# Side-chain replacements in a nanobody against halocyanin

The target was halocyanin from Halomarina oriensis, possibly a single domain of it.

Target sequence: MVGTVVVRGAEGNAPSAPTVVRPETDHVVQMTPDSFVPETLTVEVGASVGWVNGTGIAHSVTASEGRIPDEAAYFASGGFENEDAARADWEGPREGDVTHDQPYTHTFETPGEYDYFCILHEESMRGTVRVTD

Starting nanobody, numbered sequentially like the target: QVKLEESGGGLVQAGRSLRLSCAASEHLSSFLFVGWFRQAPGKERESVAVIWSESGYTSYADSVKGRFTISRDNAKKTLYLQMNSLKPEDTAVYYCAARGYDPDSEMSWGQGTQVTVSS

Folding the sequences together gives this model.
Amino acid sequence: MVGTVVVRGAEGNAPSAPTVVRPETDHVVQMTPDSFVPETLTVEVGASVGWVNGTGIAHSVTASEGRIPDEAAYFASGGFENEDAARADWEGPREGDVTHDQPYTHTFETPGEYDYFCILHEESMRGTVRVTD
Amino acid sequence: QVKLEESGGGLVQAGRSLRLSCAASEHLSSFLFVGWFRQAPGKERESVAVIWSESGYTSYADSVKGRFTISRDNAKKTLYLQMNSLKPEDTAVYYCAARGYDPDSEMSWGQGTQVTVSS
């Protein structure tokens, strides 16, 4: 069974393929049904990273507070300032859900290792950004 | 169908303690999170304390931090809320609630248990 569907309209007028919004960032991490690809990404200080979810699976990008550099800004899809807030979003509106038309981007300014996870798949869906100076 | 049943509410003097229990019809690990919410008269329902099933991560409302402790006994399918140093402002109906891993699922709610803190 193929995963990509091209819808063709009548009379040769195909509707536009569903648009996955592609971020204009230095690096891109793909979100599969159960993983971040690449799981570990190495970038330089000042690099931007975009997370793209072309699946129908709900996913978040949520920094693991306490497992990012002390001086670093917290990051989470939806723009939350700490892990408590990012998790609380899933008690309600789920603004942190990364959808095909709503990628998440972040620019890494502080060297170090940044662990993050998907709130829905916390044990199995984790990633790391290594920022080198 | 998930069933959640709270117990342990009642009338208590300010400064004292109370422990709420919530019996679940399923293992607590089957939920994304389980937690305690409350609604005081004339106010909207608010989150009090939540525990996330896979990690055990806990979060608390600022108004209860340091006084309330959420915990669970997975073998008994029971969620607890230890409420210490109770204040009249803690007076509310307390609800046990849980959400499953299907992101389209709605929250499951218990019937609520009244906690009244007298000065």

Every structure and every effect on binding described here came from computation, not experiment.

## CDR2 and its neighbors

The first variant changed the nanobody's Val50 to Gly and Glu54 to Ser, both in CDR2, and predicted binding was much weaker. Val50 had only grazed target Glu91, while Glu54 had rested against target Glu123 and hydrogen-bonded to the backbone of Glu122 and Glu123. Serine removed a negative charge from beside those acidic residues, yet no reliable binding pose emerged. Its shorter reach or glycine's flexibility could have been responsible.

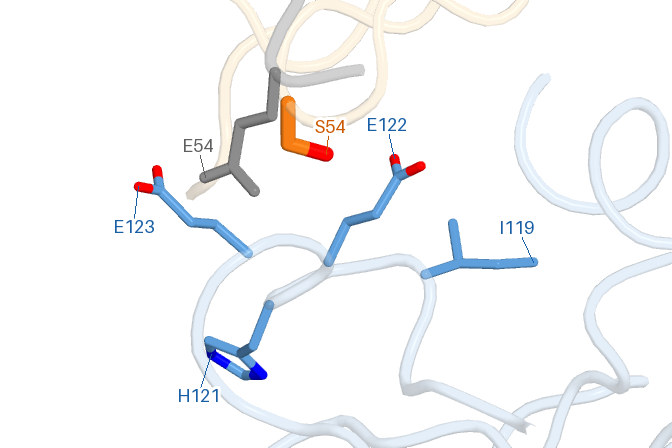
Glu54 to Ser, overlaid on the earlier pose near target Ile119, His121, Glu122 and Glu123, with the old side chain gray, the new one orange and target residues blue. Dashes in these pictures mark polar contacts in a single prediction; the text counts only contacts that most of the models share.

Changing CDR2's Trp52 to Arg was predicted to impair binding severely. The indole ring had lain against target Arg87 and Ile119, and with arginine the complex could not be modelled with confidence. A flexible, positive side chain was probably a poor substitute for a broad ring next to another arginine.

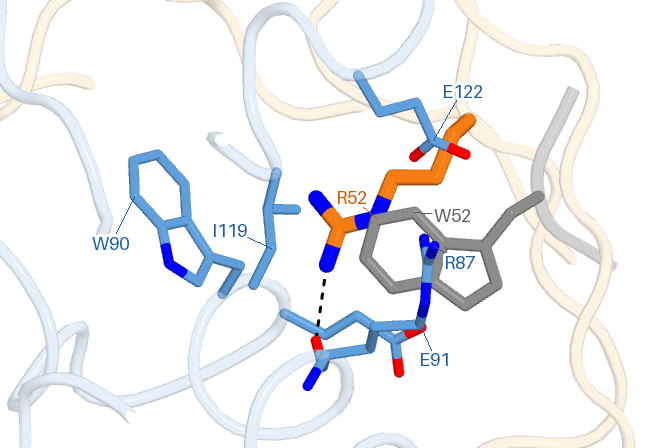
Trp52 to Arg, with target Arg87, Trp90, Glu91, Ile119 and Glu122.

With Tyr57 to Phe, also in CDR2, predicted affinity decreased sharply. Tyrosine had leaned on Glu83 and Arg87 in a target helix and hydrogen-bonded to Asp84. Phenylalanine lacks only the hydroxyl, so the loss of a dependable pose suggested that this polar group mattered.

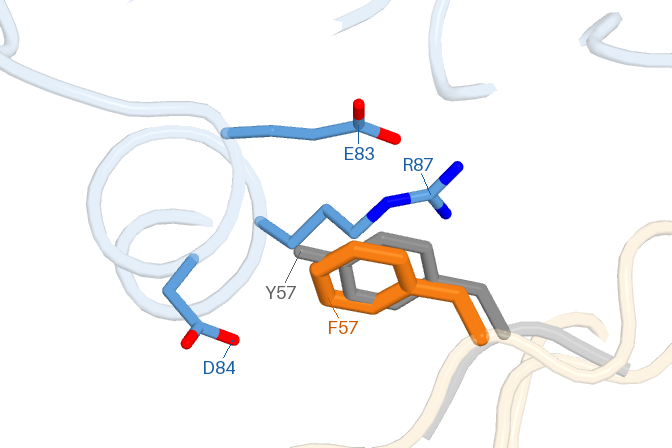
Tyr57 to Phe, with target Glu83, Asp84 and Arg87.

The nanobody's Trp52 to Met replacement was predicted to be very damaging, and it left the binding geometry uncertain. Methionine is hydrophobic and uncharged, but it apparently could not supply the flat surface that tryptophan had presented to target Arg87 and Ile119.

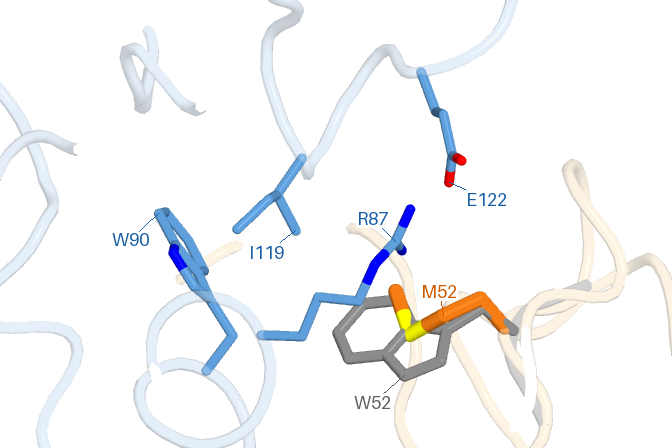
Trp52 to Met, overlaid on the earlier pose with target Arg87, Trp90, Ile119 and Glu122.

Ser53 to Pro in CDR2 was predicted to weaken binding greatly. Serine had made no consistent contact with the target, so lost contacts did not explain why no convincing pose remained. Proline restricts the backbone and may have distorted the loop carrying Trp52 and Glu54.

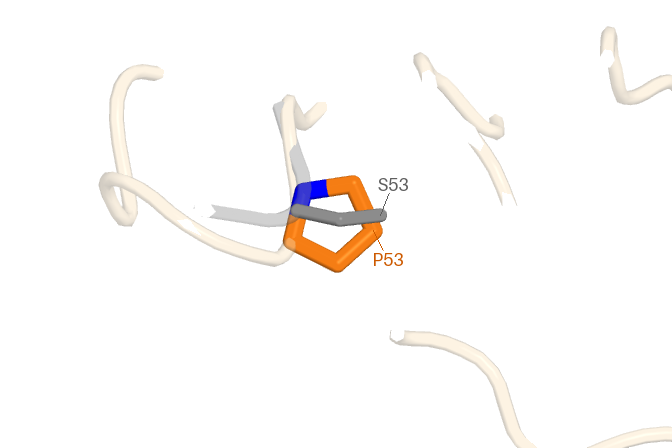
Ser53 to Pro, overlaid on the earlier pose, with no target residue close enough to draw.

Pairing Tyr57 to Val with Ser59 to Thr in CDR2 made predicted binding far weaker, with no trustworthy placement of the nanobody. Valine offered neither a ring for target Glu83 and Arg87 nor a hydroxyl for Asp84. That could have been enough, although threonine's effect, at a position that had just brushed Asp84, was not isolated.

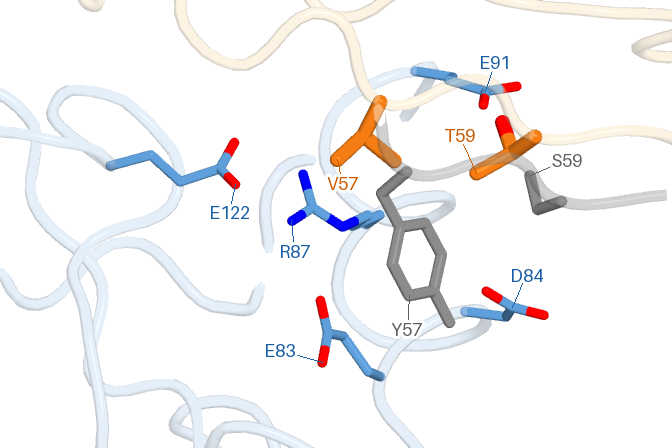
Tyr57 to Val and Ser59 to Thr, with target Glu83, Asp84, Arg87, Glu91 and Glu122.

The next variant combined Phe33 to Ala in CDR1 with Trp52 to Tyr in CDR2, and predicted affinity decreased. Tyrosine kept the contacts with target Arg87 and Ile119 and added a hydrogen bond to the Arg87 backbone. Where Phe33 had met target Glu91, alanine met Trp90. The nanobody's Phe37 and Val50 also reached Trp90, and its Glu54 reached His121.

Elsewhere, nanobody Ser47 lost its hydrogen bond to Glu91, Tyr57 left Glu83, and Pro103 lost its backbone hydrogen bond to Arg94. The smaller side chains seemed to let the interface shift at a net cost, though neither could be blamed individually.

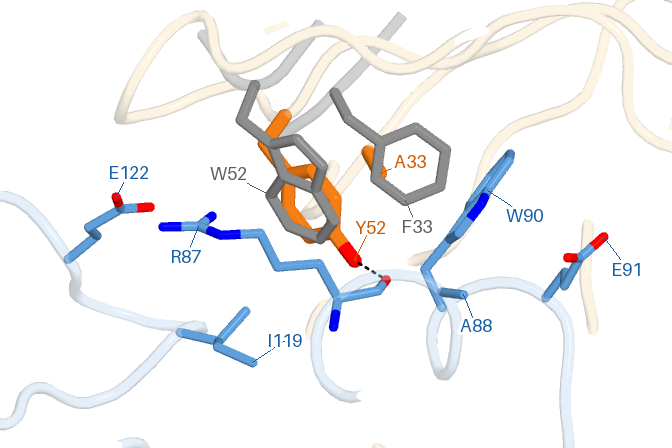
Trp52 to Tyr and Phe33 to Ala, with target Arg87, Ala88, Trp90, Glu91, Ile119 and Glu122.

Changing the nanobody's Tyr57 to Leu was predicted to impair binding heavily, again without a well-defined complex. Leucine supplied hydrophobic bulk but could not hydrogen-bond to target Asp84. As with phenylalanine and valine, a purely nonpolar side chain appeared ill suited to this charged patch.

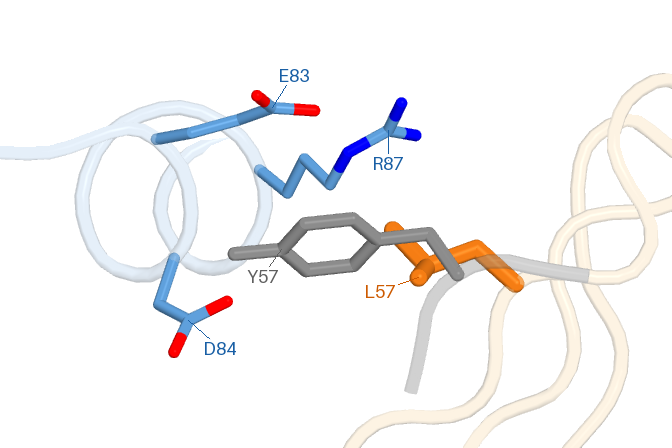
Tyr57 to Leu, with target Glu83, Asp84 and Arg87.

Ser59 to Gly in CDR2 was predicted to strengthen binding. Serine's marginal contact with target Asp84 disappeared, and nanobody Pro103 no longer touched target Ala58. These changes did not account for the gain, though a subtle backbone adjustment was possible. This variant replaced the starting sequence as the working design.

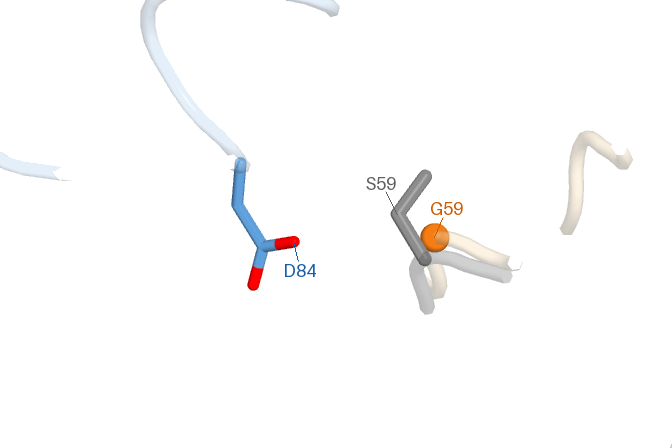
Ser59 to Gly, with target Asp84.

## Around target Glu91 and the Ile119 to Glu123 loop

Phe33 to Lys in CDR1, together with Tyr101 to Leu in CDR3, made predicted binding much weaker. Phe33 had rested against target Glu91, and Tyr101 had skimmed target Leu120. Lysine beside glutamate and leucine beside leucine are plausible pairings, but no credible pose resulted. Either ring might have helped shape the nanobody's binding surface.

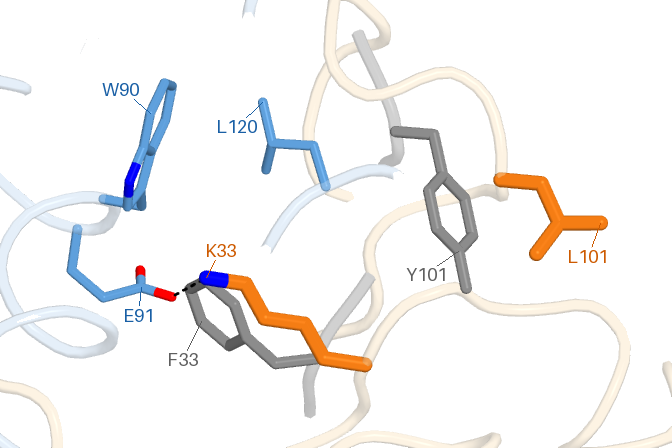
Phe33 to Lys and Tyr101 to Leu, with target Trp90, Glu91 and Leu120.

Predicted affinity decreased steeply for Val50 to Asn combined with Glu54 to Asp in CDR2, and the pose became unreliable. Val50 had been at the fringe of target Glu91. Aspartate kept Glu54's charge near target Glu123 but, being one carbon shorter, may have been unable to reach the backbone of Glu122 and Glu123.

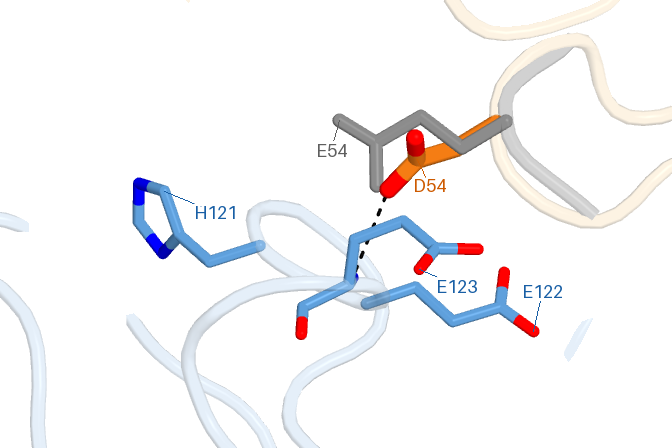
Glu54 to Asp, with target His121, Glu122 and Glu123.

On its own, the nanobody's Val50 to Asn replacement was predicted to weaken binding. Asparagine formed a hydrogen bond to target Glu91, and nanobody Pro103 regained target Ala58, so the contacts alone did not explain the decline. Perhaps shedding water from the amide cost more than the bond returned. The milder outcome implied that Asp54 had added to the damage in the preceding pair.

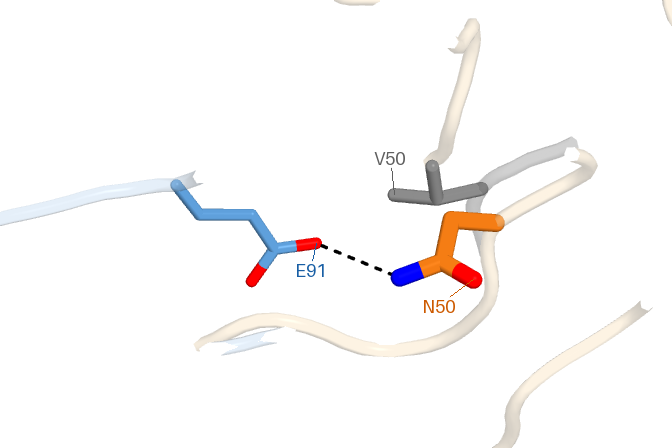
Val50 to Asn, with target Glu91.

Leu32 to His in CDR1 was predicted to be advantageous. Leucine had contacted target Leu120, whereas histidine lay against both Ile119 and Leu120 and hydrogen-bonded to the Ile119 backbone. Nanobody Trp52 also picked up target Glu91. The imidazole ring probably suited this loop because it could cover nonpolar side chains while satisfying a polar backbone group. His32 joined Gly59 in the working design.

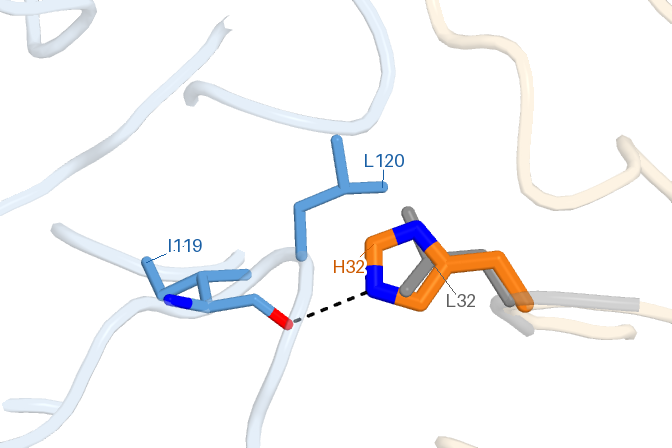
Leu32 to His, with target Ile119 and Leu120.

## The CDR2 edge beside target Asp84

With Thr58 to Lys and Gly59 to Ser in CDR2, predicted affinity increased. Lysine, like threonine before it, made only glancing contact with target Asp84. The restored serine now sat against Asp84, and framework Phe37 gained a contact with target Glu91. A positive charge near the acidic patch may have helped, but the replacements were not separated, and glycine had been preferred in the earlier background. Both were carried into the working design.

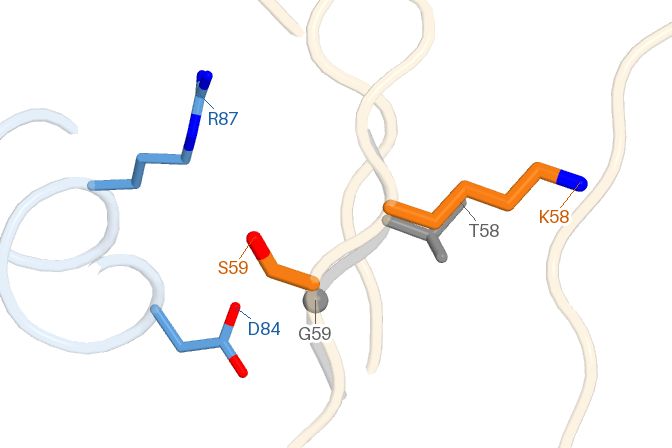
Gly59 to Ser and Thr58 to Lys, with target Asp84 and Arg87.

Tyr57 to Asp with Lys58 to Arg, both in CDR2, was predicted to be highly damaging, and the nanobody could not be placed with any certainty. Arginine preserved the charge at a position only loosely touching target Asp84. Aspartate removed the ring and hydroxyl and brought a negative charge toward target Glu83 and Asp84, making it the likelier cause, although it was not tested alone.

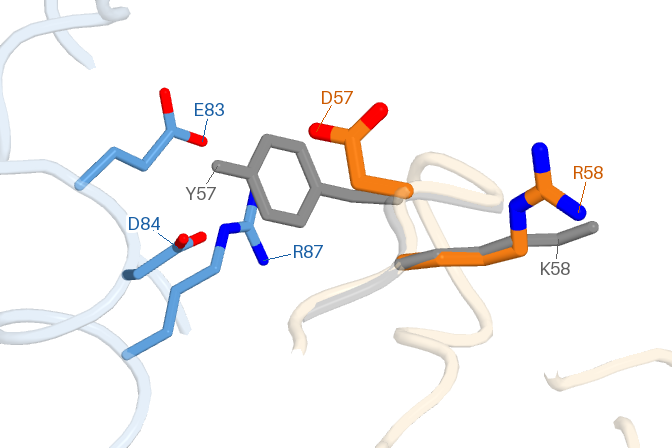
Tyr57 to Asp and Lys58 to Arg, overlaid on the earlier pose with target Glu83, Asp84 and Arg87.

## The complete interface

The best design differed from the start by Leu32 to His and Thr58 to Lys, with position 59 back at serine. Its predicted binding was much stronger than the starting nanobody's, and its interface was modelled with confidence.

Final sequence: QVKLEESGGGLVQAGRSLRLSCAASEHLSSFHFVGWFRQAPGKERESVAVIWSESGYKSYADSVKGRFTISRDNAKKTLYLQMNSLKPEDTAVYYCAARGYDPDSEMSWGQGTQVTVSS

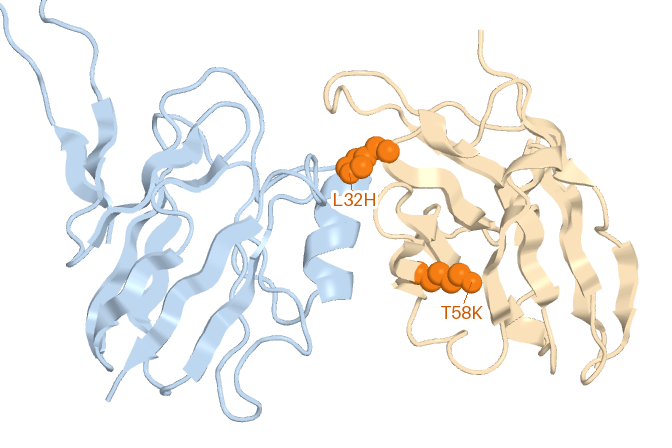
The final complex, with the target pale blue, the nanobody pale orange and side chains differing from the start as orange spheres.

Against the target's helical surface, the predictions favored Trp52, whose broad ring covered Arg87, Trp90 and Glu91 as well as loop residue Ile119, and Tyr57, with a ring for Glu83 and Arg87 and a hydroxyl for Asp84. Against the target's loop, they favored His32 for combined packing and backbone hydrogen bonding. They also supported keeping the long Glu54 side chain despite its acidic neighbors, along with Phe33, Val50 and the Lys58 and Ser59 pair.

Several nanobody residues that were never replaced also carried the modelled interface. Phe37 and Ser47 met target Glu91, Ser55 hydrogen-bonded to Glu122, Arg99 bonded to the Trp90 backbone, and Pro103 contacted Arg94 and Leu120. Lys65 and Asp104 formed salt bridges with target Asp84 and Arg94, respectively.

The predictions argued against nonaromatic side chains at nanobody position 52, proline at 53, shortening 54, losing the tyrosine at 57, and trading Val50 for asparagine just to add a hydrogen bond. Overall, they favored keeping the aromatic center of the interface intact while adding polar groups around its edges.